# Side-chain substitutions in a minibinder for a DUF600 family protein

The target, a DUF600 family protein from Bacteroidota: MEQKLFSKLIIEFIERNYPEFIETIKHQDDGSFDCDLKSDSGIFSIWIATYNSEITIGIEDPTGQNNIHTHILCYEIEDLKSCTTELSKYIENIKADNLILYKDKDGKYDWIESSEFKNQDGSKKFSWKN

The starting binder, 69 residues long: RPKLSEADRRELEERLQAVFDRYDRLAAESAGSDARPALREFKRRAKPEIAEIKREFYQRVEERAARRQ

The predicted pose of the binder on its target:
Amino acid sequence: MEQKLFSKLIIEFIERNYPEFIETIKHQDDGSFDCDLKSDSGIFSIWIATYNSEITIGIEDPTGQNNIHTHILCYEIEDLKSCTTELSKYIENIKADNLILYKDKDGKYDWIESSEFKNQDGSKKFSWKN
Amino acid sequence: RPKLSEADRRELEERLQAVFDRYDRLAAESAGSDARPALREFKRRAKPEIAEIKREFYQRVEERAARRQ
């Protein structure tokens, strides 16, 4: 899908469903964008991007690193509904503490389903909520 | 353009995910500061490879359509 068109369609989805991201939309010179939403706790952020006409959603950790992310593949315009549904699933799961940020014993950040997190070996989890 | 079969779509996803995994590793290795600029740059570099993989799968669809006659 053409980059400018793809970014426009994803921005329209965000404006309609997640307007809290709008203030941080940053357009790139290739027609992609990224945007951010700080957690209610203020400890980390969700970020969303459209680099190379692909949805990326991830977490910016407390040190400002953006290595925690996943890609949502959108091949054709007919995939847009399923792709934005999957995007919503990630956003809602992070906000609901179903997909959580944790710091391992070595100080590295990652994310995990909260049901799979084991509170041992000095690992620490972080909540979206206060 | 003719639609991919479900089997071709799944194979295409697998091939593209392998490309994404590779450039995620490259971005992480080069992101001494922030992964986003590195990821954007590596996705830009990977664009021809992604396009070639997509072209291969749609070419299969076209070839099968031509043989149904």

The site combines a strand surface (the target's Asp34, Asp36, Trp47, Glu60, His69 and His71), surrounding loops (Tyr51, Asn52, Glu54, Asn66, Leu73 and Tyr75) and helical Glu78 and Asp79. The binder's first helix runs past Tyr75, Leu73 and the histidines, while its second faces Trp47 and Tyr51.

All structures and binding effects here come from computation, not experiment. Each variant is compared with the parent, the best design so far, which changes only where stated.

## 1. Arg9→Phe

Q: What does Arg9→Phe do in the binder's first helix?

A: Predicted binding is unchanged. Arginine lies against the target's Tyr75 and forms a salt bridge with Asp79. Phenylalanine keeps only the Tyr75 contact, so either the charge pair contributes little here or the ring compensates.

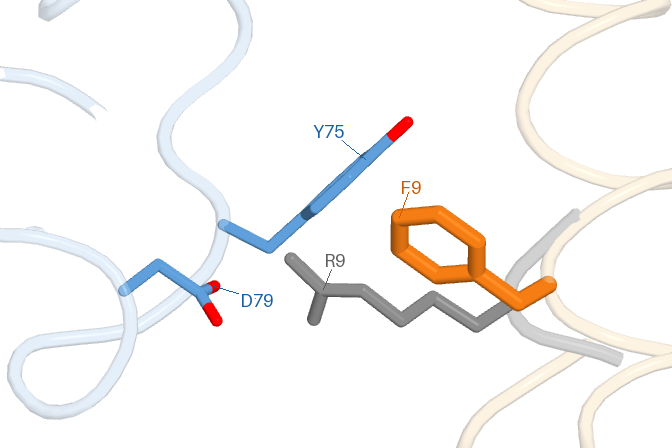
Arg9→Phe beside the target's Tyr75 and Asp79, with the old side chain gray, the new one orange and target residues blue. Here and below, any dashes link polar atoms that lie close in one sampled model; the discussion ignores those that don't recur across predictions.

## 2. Phe20→Tyr

Q: How does Phe20→Tyr, further along that helix, fare?

A: It is predicted to be tolerated. Both rings rest against the target's Glu54, His71 and Leu73. The added hydroxyl hydrogen-bonds to Asn52 and Glu54, showing room for a polar group, though with no net gain.

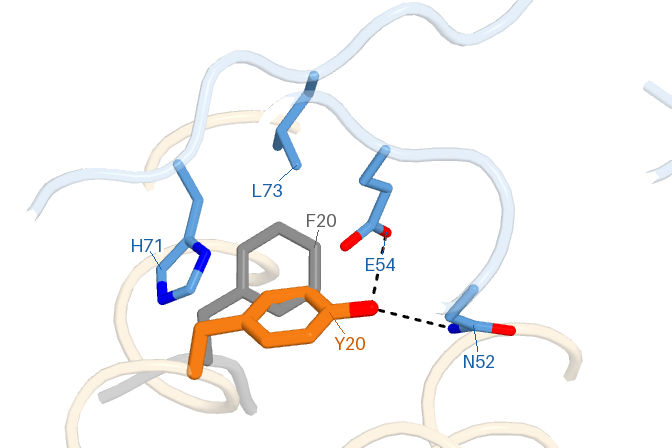
Phe20→Tyr with the target's Asn52, Glu54, His71 and Leu73.

## 3. Leu16→Glu

Q: What follows when Leu16→Glu puts a charge in the first helix?

A: The variant is about as likely to bind, by the model. Leucine touches the target's Leu73 and Tyr75. Glutamate loses Leu73 and sits near the like-charged Glu54, but keeps Tyr75 and hydrogen-bonds to it, which may offset those costs.

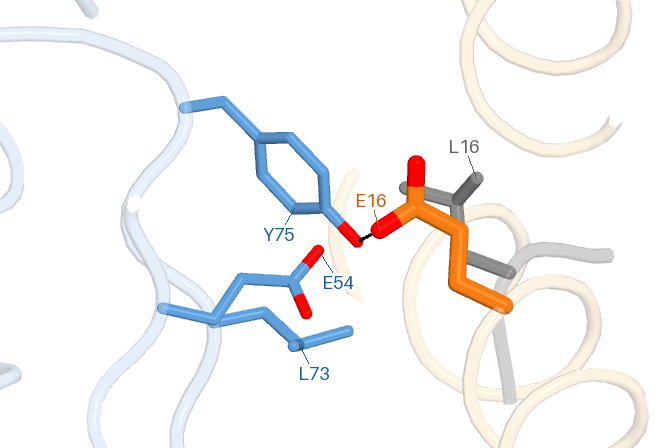
Leu16→Glu near the target's Glu54, Leu73 and Tyr75.

## 4. Arg9→Tyr

Q: What is the effect of Arg9→Tyr?

A: It is expected neither to help nor to hurt. Tyrosine gives up arginine's contact with the target's Tyr75, and leans on Asp79 with a hydrogen bond in place of the salt bridge. A neutral donor seems an adequate partner for this carboxylate.

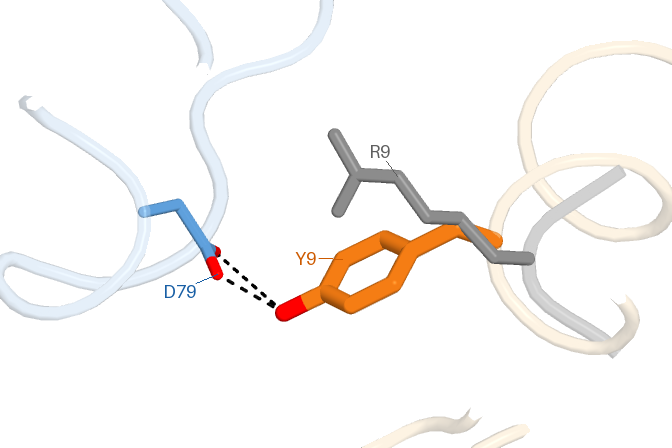
Arg9→Tyr by the target's Asp79, with the old binder laid onto the new pose.

## 5. Phe20→Asn

Q: What happens with Phe20→Asn?

A: Predicted binding is sharply reduced. Phenylalanine covers the target's Glu54, His71 and Leu73, and asparagine is smaller and polar. The model cannot place this variant reliably, so there are no new contacts to reveal the cause.

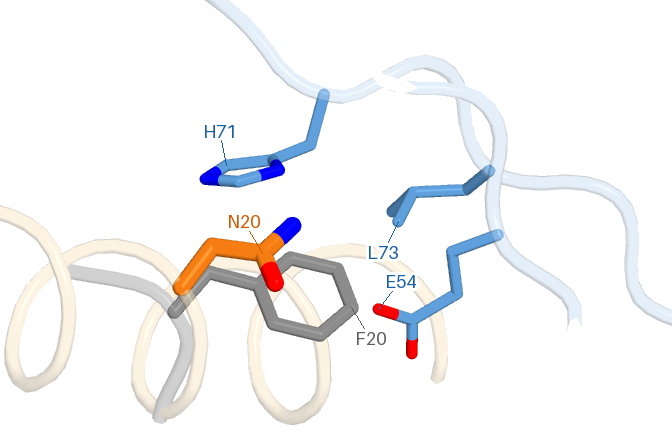
Phe20→Asn laid onto the parent's pose, with the target's Glu54, His71 and Leu73.

## 6. Leu12→Phe

Q: How does the first helix respond to Leu12→Phe?

A: The substitution is predicted to be tolerated. Like leucine, the ring offers a nonpolar surface to the target's Tyr75. The binder's Arg9 loses Tyr75 and its Asp34 loses a hydrogen bond to the target's Asn66, without evident cost.

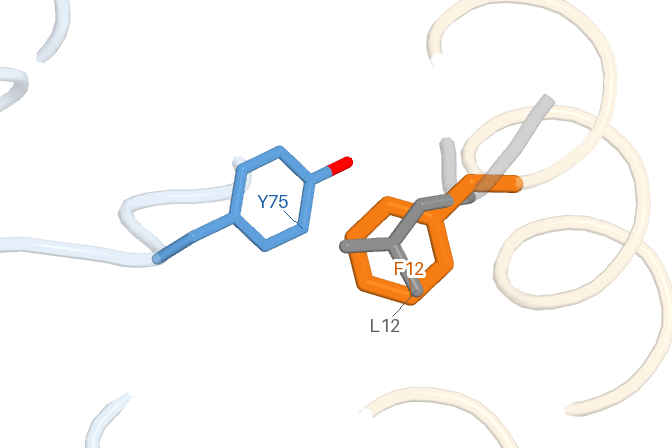
Leu12→Phe against the target's Tyr75.

## 7. Arg9→Lys

Q: What comes of Arg9→Lys?

A: Predicted binding is improved, and this variant becomes the parent. Lysine touches the target's Tyr75 and pairs with Asp79, just as arginine does. A positive charge suits this acidic corner, but the contacts do not explain lysine's advantage.

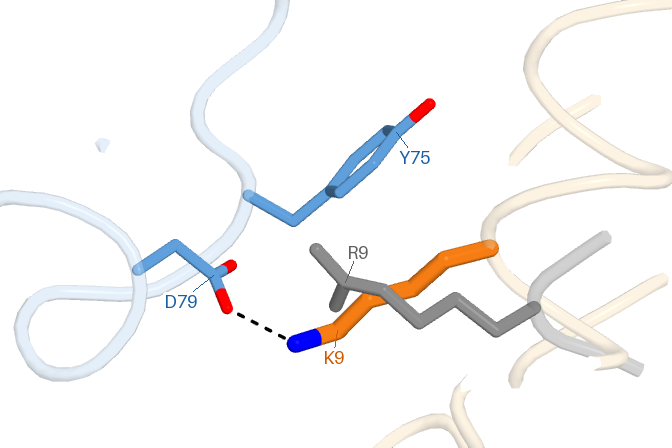
Arg9→Lys with the target's Tyr75 and Asp79.

## 8. Ala28→Ile

Q: What does Ala28→Ile do late in the first helix?

A: It is expected to hurt. Alanine only grazes the target's Asn67, whereas isoleucine presses against it. A bulky, branched hydrocarbon may be a poor match for this polar loop residue, despite the added contact.

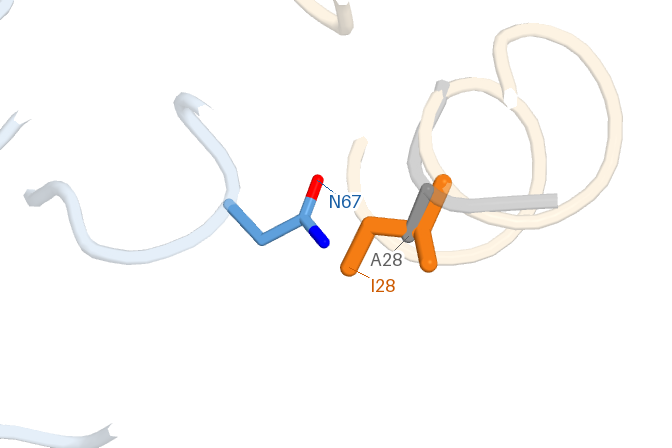
Ala28→Ile next to the target's Asn67.

## 9. Leu12→Met

Q: How does Leu12→Met compare with the parent?

A: The variant is less likely to bind, by the model. Methionine still meets the target's Tyr75, but the binder's Leu4 loses that ring and its Glu13 loses the target's Leu73. The flexible chain may support the neighboring packing less well.

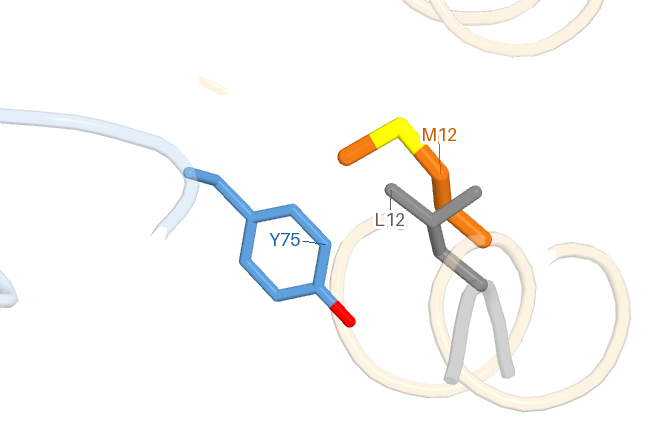
Leu12→Met beside the target's Tyr75.

## 10. Phe20→Asn

Q: What does Phe20→Asn do in a parent carrying Lys9?

A: Here it is predicted to be advantageous, and it is carried forward. Asparagine gives up the ring's packing with the target's Glu54 and Leu73, stays against His71 and hydrogen-bonds to Glu54. The binder's Gln17 now reaches Leu73 and bonds to the His71 backbone, while its Glu13 bonds to Tyr75. Binder Lys9 loses Tyr75, and binder Lys43 its bond to Thr56.

The new polar contacts may repay the lost packing. They do not explain the reversal from variant 5, which differs only at position 9, so the benefit deserves caution.

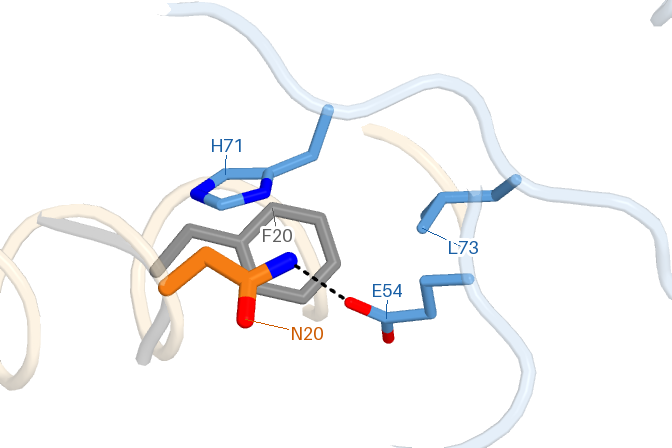
Phe20→Asn with the target's Glu54, His71 and Leu73.

## 11. Glu13→Asp

Q: What results from shortening a side chain with Glu13→Asp?

A: It is expected to help, and Asp13 joins the parent. Glutamate touches the target's Leu73 and hydrogen-bonds to Tyr75; aspartate leaves Leu73 and holds Tyr75 through a backbone hydrogen bond. The binder's Gly32 gains a backbone bond to the target's Gln65, and its Lys54 reaches Tyr75. The shorter chain may let the whole binder settle differently.

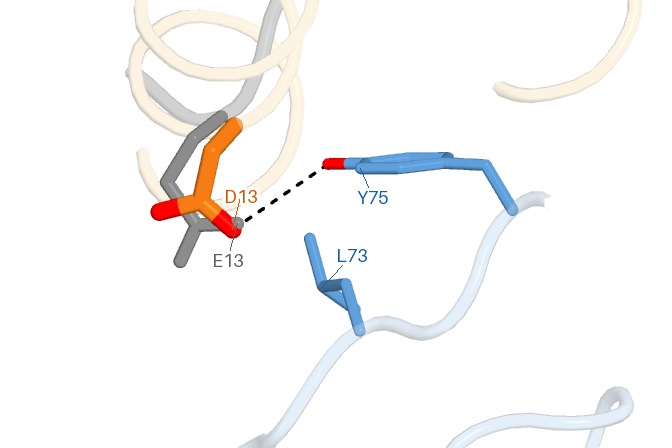
Glu13→Asp near the target's Leu73 and Tyr75.

## 12. Pro2→Ala

Q: What about Pro2→Ala in the binder's opening loop?

A: Predicted binding is unchanged. Neither residue makes lasting contact with the target, which fits the result. The binder's Asp13 gains packing against the target's Tyr75 to no clear effect.

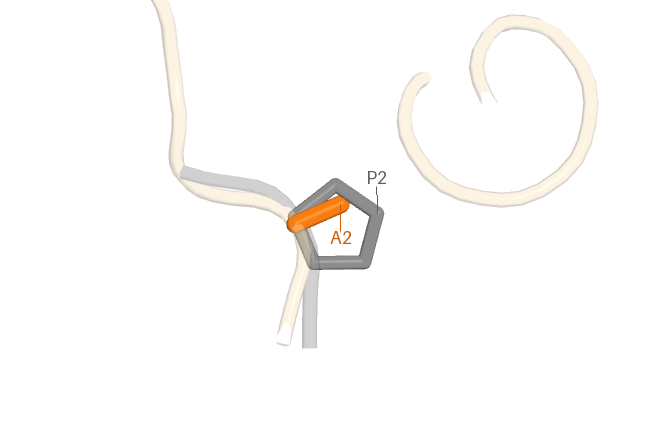
Pro2→Ala, with no target residue close enough to draw.

## 13. Glu62→Asp

Q: How does Glu62→Asp fare in the second helix?

A: It is predicted to be tolerated. The charge is conserved, and neither side chain steadily engages the target. Elsewhere, the binder's Arg40 adds a hydrogen bond to the target's Gln28.

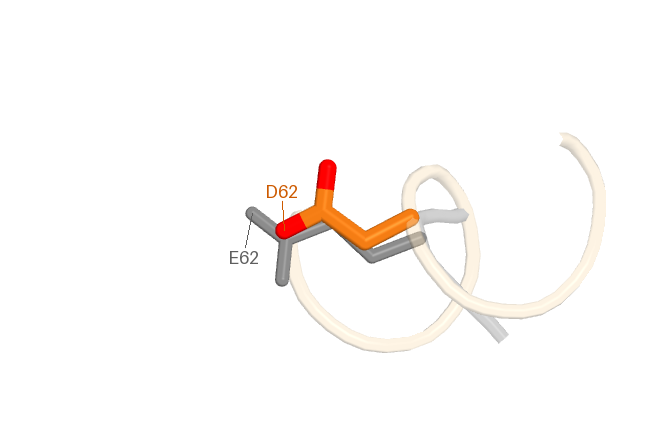
Glu62→Asp, with no target residue within drawing distance.

## 14. Arg36→Glu

Q: What does Arg36→Glu do early in the second helix?

A: The variant is far less likely to bind, by the model, which finds no trustworthy placement for it. Arginine forms salt bridges with the target's Asp34, Asp36 and Glu60, lies against Trp47, Tyr51 and Asn66, and hydrogen-bonds to Asn66. Glutamate would bring a negative charge into that acidic cluster, probably turning attraction into repulsion.

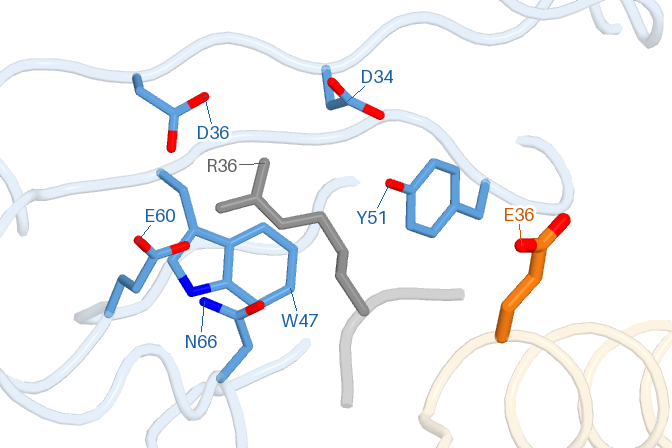
Arg36→Glu laid onto the parent's pose, with the target's Asp34, Asp36, Trp47, Tyr51, Glu60 and Asn66.

## 15. Leu39→Phe

Q: What is the outcome of Leu39→Phe, one turn along?

A: Predicted binding is improved, giving a new parent. In the preceding parent, leucine touches the target's Trp47 and His69; phenylalanine keeps both and adds Tyr51, plausibly filling this aromatic patch better. The binder's Asp13 also gains Leu73 and Tyr75 packing, while its Arg36 loses Asn66. Binder Lys43 trades a salt bridge with the target's Glu54 for a backbone bond with Asn52.

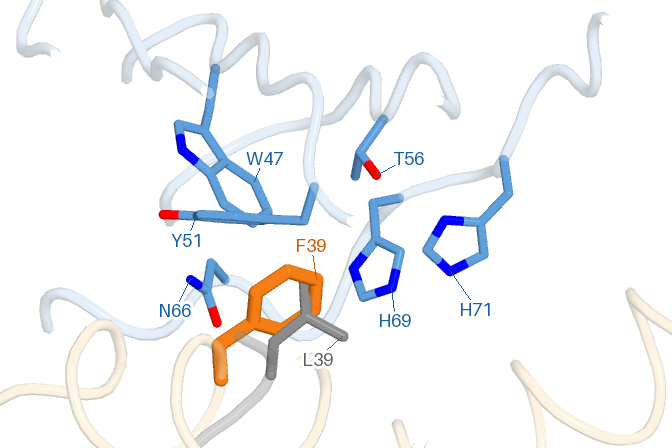
Leu39→Phe among the target's Trp47, Tyr51, Thr56, Asn66, His69 and His71.

## 16. Leu16→Ile

Q: How does the isomer swap Leu16→Ile turn out?

A: Predicted binding stays about level. Isoleucine preserves leucine's contacts with the target's Leu73 and Tyr75, so branching seems unimportant here. The binder's Arg36 slips off Trp47, its Ile50 leaves Asn52, and its Asp34 nears the target's like-charged Glu60, all without a clear penalty.

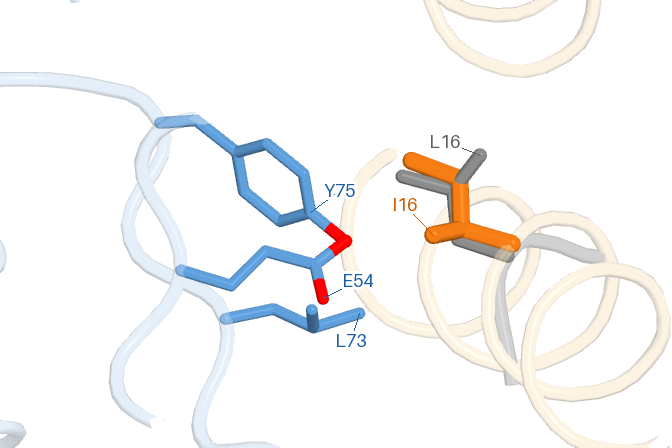
Leu16→Ile with the target's Glu54, Leu73 and Tyr75.

## 17. Leu12→Tyr

Q: What happens with Leu12→Tyr?

A: It is predicted to be severely damaging. Tyrosine still touches the target's Tyr75, but the binder's Asp13 and Leu16 lose their packing there, and its Lys9 loses a salt bridge with Glu76. Binder Arg36 regains Asn66, which does not compensate. Since phenylalanine is tolerated in an earlier parent, size alone is an unlikely cause; the hydroxyl or the changed surroundings may be responsible.

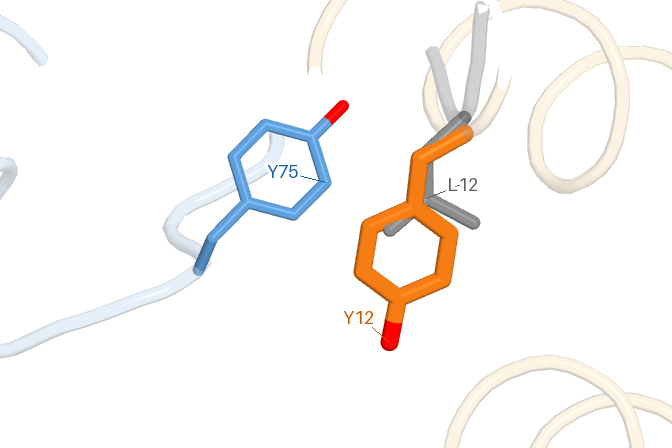
Leu12→Tyr against the target's Tyr75.

## 18. Lys3→Ser

Q: What does Lys3→Ser do in the opening loop?

A: The variant is no more or less likely to bind, by the model. Lysine lies along the target's Glu76 and pairs with Glu78, while serine merely brushes Glu76. This peripheral salt bridge appears dispensable, perhaps because water competes for it.

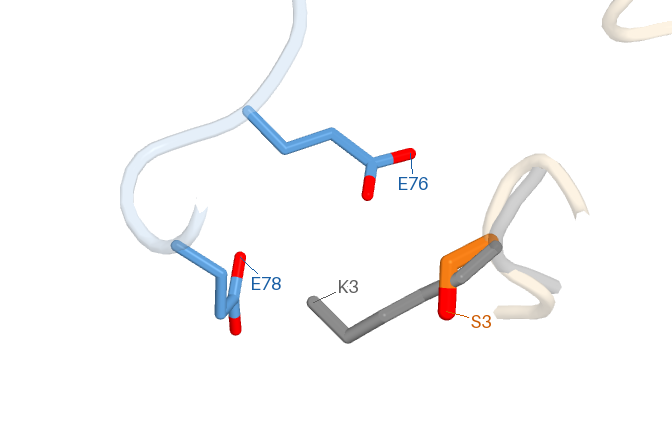
Lys3→Ser near the target's Glu76 and Glu78.

## 19. Lys43→Met

Q: How does Lys43→Met fare in the second helix?

A: It is predicted to be tolerated. Methionine retains lysine's contact with the target's Tyr51 and the backbone bond with Asn52, and the binder's Phe39 gains Thr56 and His71. In this parent, the long chain seems sufficient without the charge.

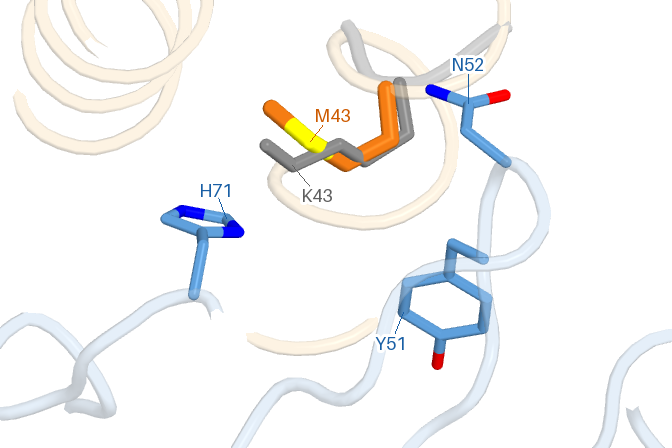
Lys43→Met with the target's Tyr51, Asn52 and His71.

## The resulting design

The best design is variant 15, carrying Arg9→Lys + Glu13→Asp + Phe20→Asn + Leu39→Phe. Its interface is confidently modelled, and its predicted binding is much improved over the start.

Its sequence: RPKLSEADKRELDERLQAVNDRYDRLAAESAGSDARPAFREFKRRAKPEIAEIKREFYQRVEERAARRQ

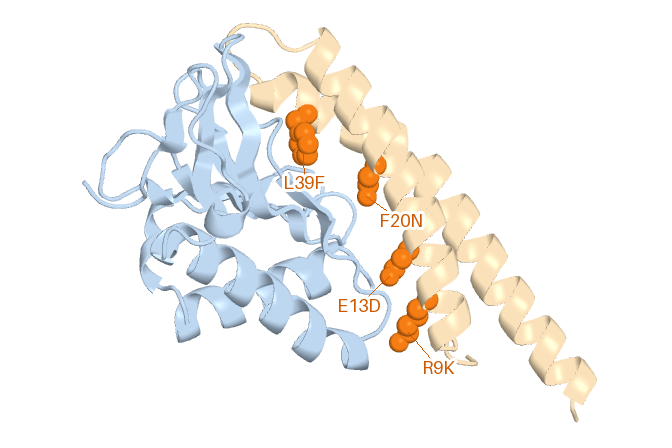
The whole final complex, with the target pale blue, the binder pale orange and side chains that differ from the start as orange spheres.

## What this target wants

On the second helix, the predictions favor arginine at binder position 36, facing the target's Asp34, Asp36 and Glu60, and phenylalanine at 39, against Trp47, Tyr51 and His69. Position 43 accepts lysine or methionine.

Around the target's Tyr75, they favor lysine at binder position 9, leucine at 12 and aspartate at 13, while 16 is more permissive. Asparagine at 20 suits the target's Glu54 and His71, but is favored only with Lys9 present. The binder's Gln17 and Asp24 also bond to the target's histidine-bearing strand, though neither is varied here. The tested changes at binder positions 2, 3 and 62 matter little.

Above all, the predictions argue against glutamate at binder position 36 and tyrosine at 12. They also disfavor methionine at 12 and isoleucine at 28, even though both touch the target.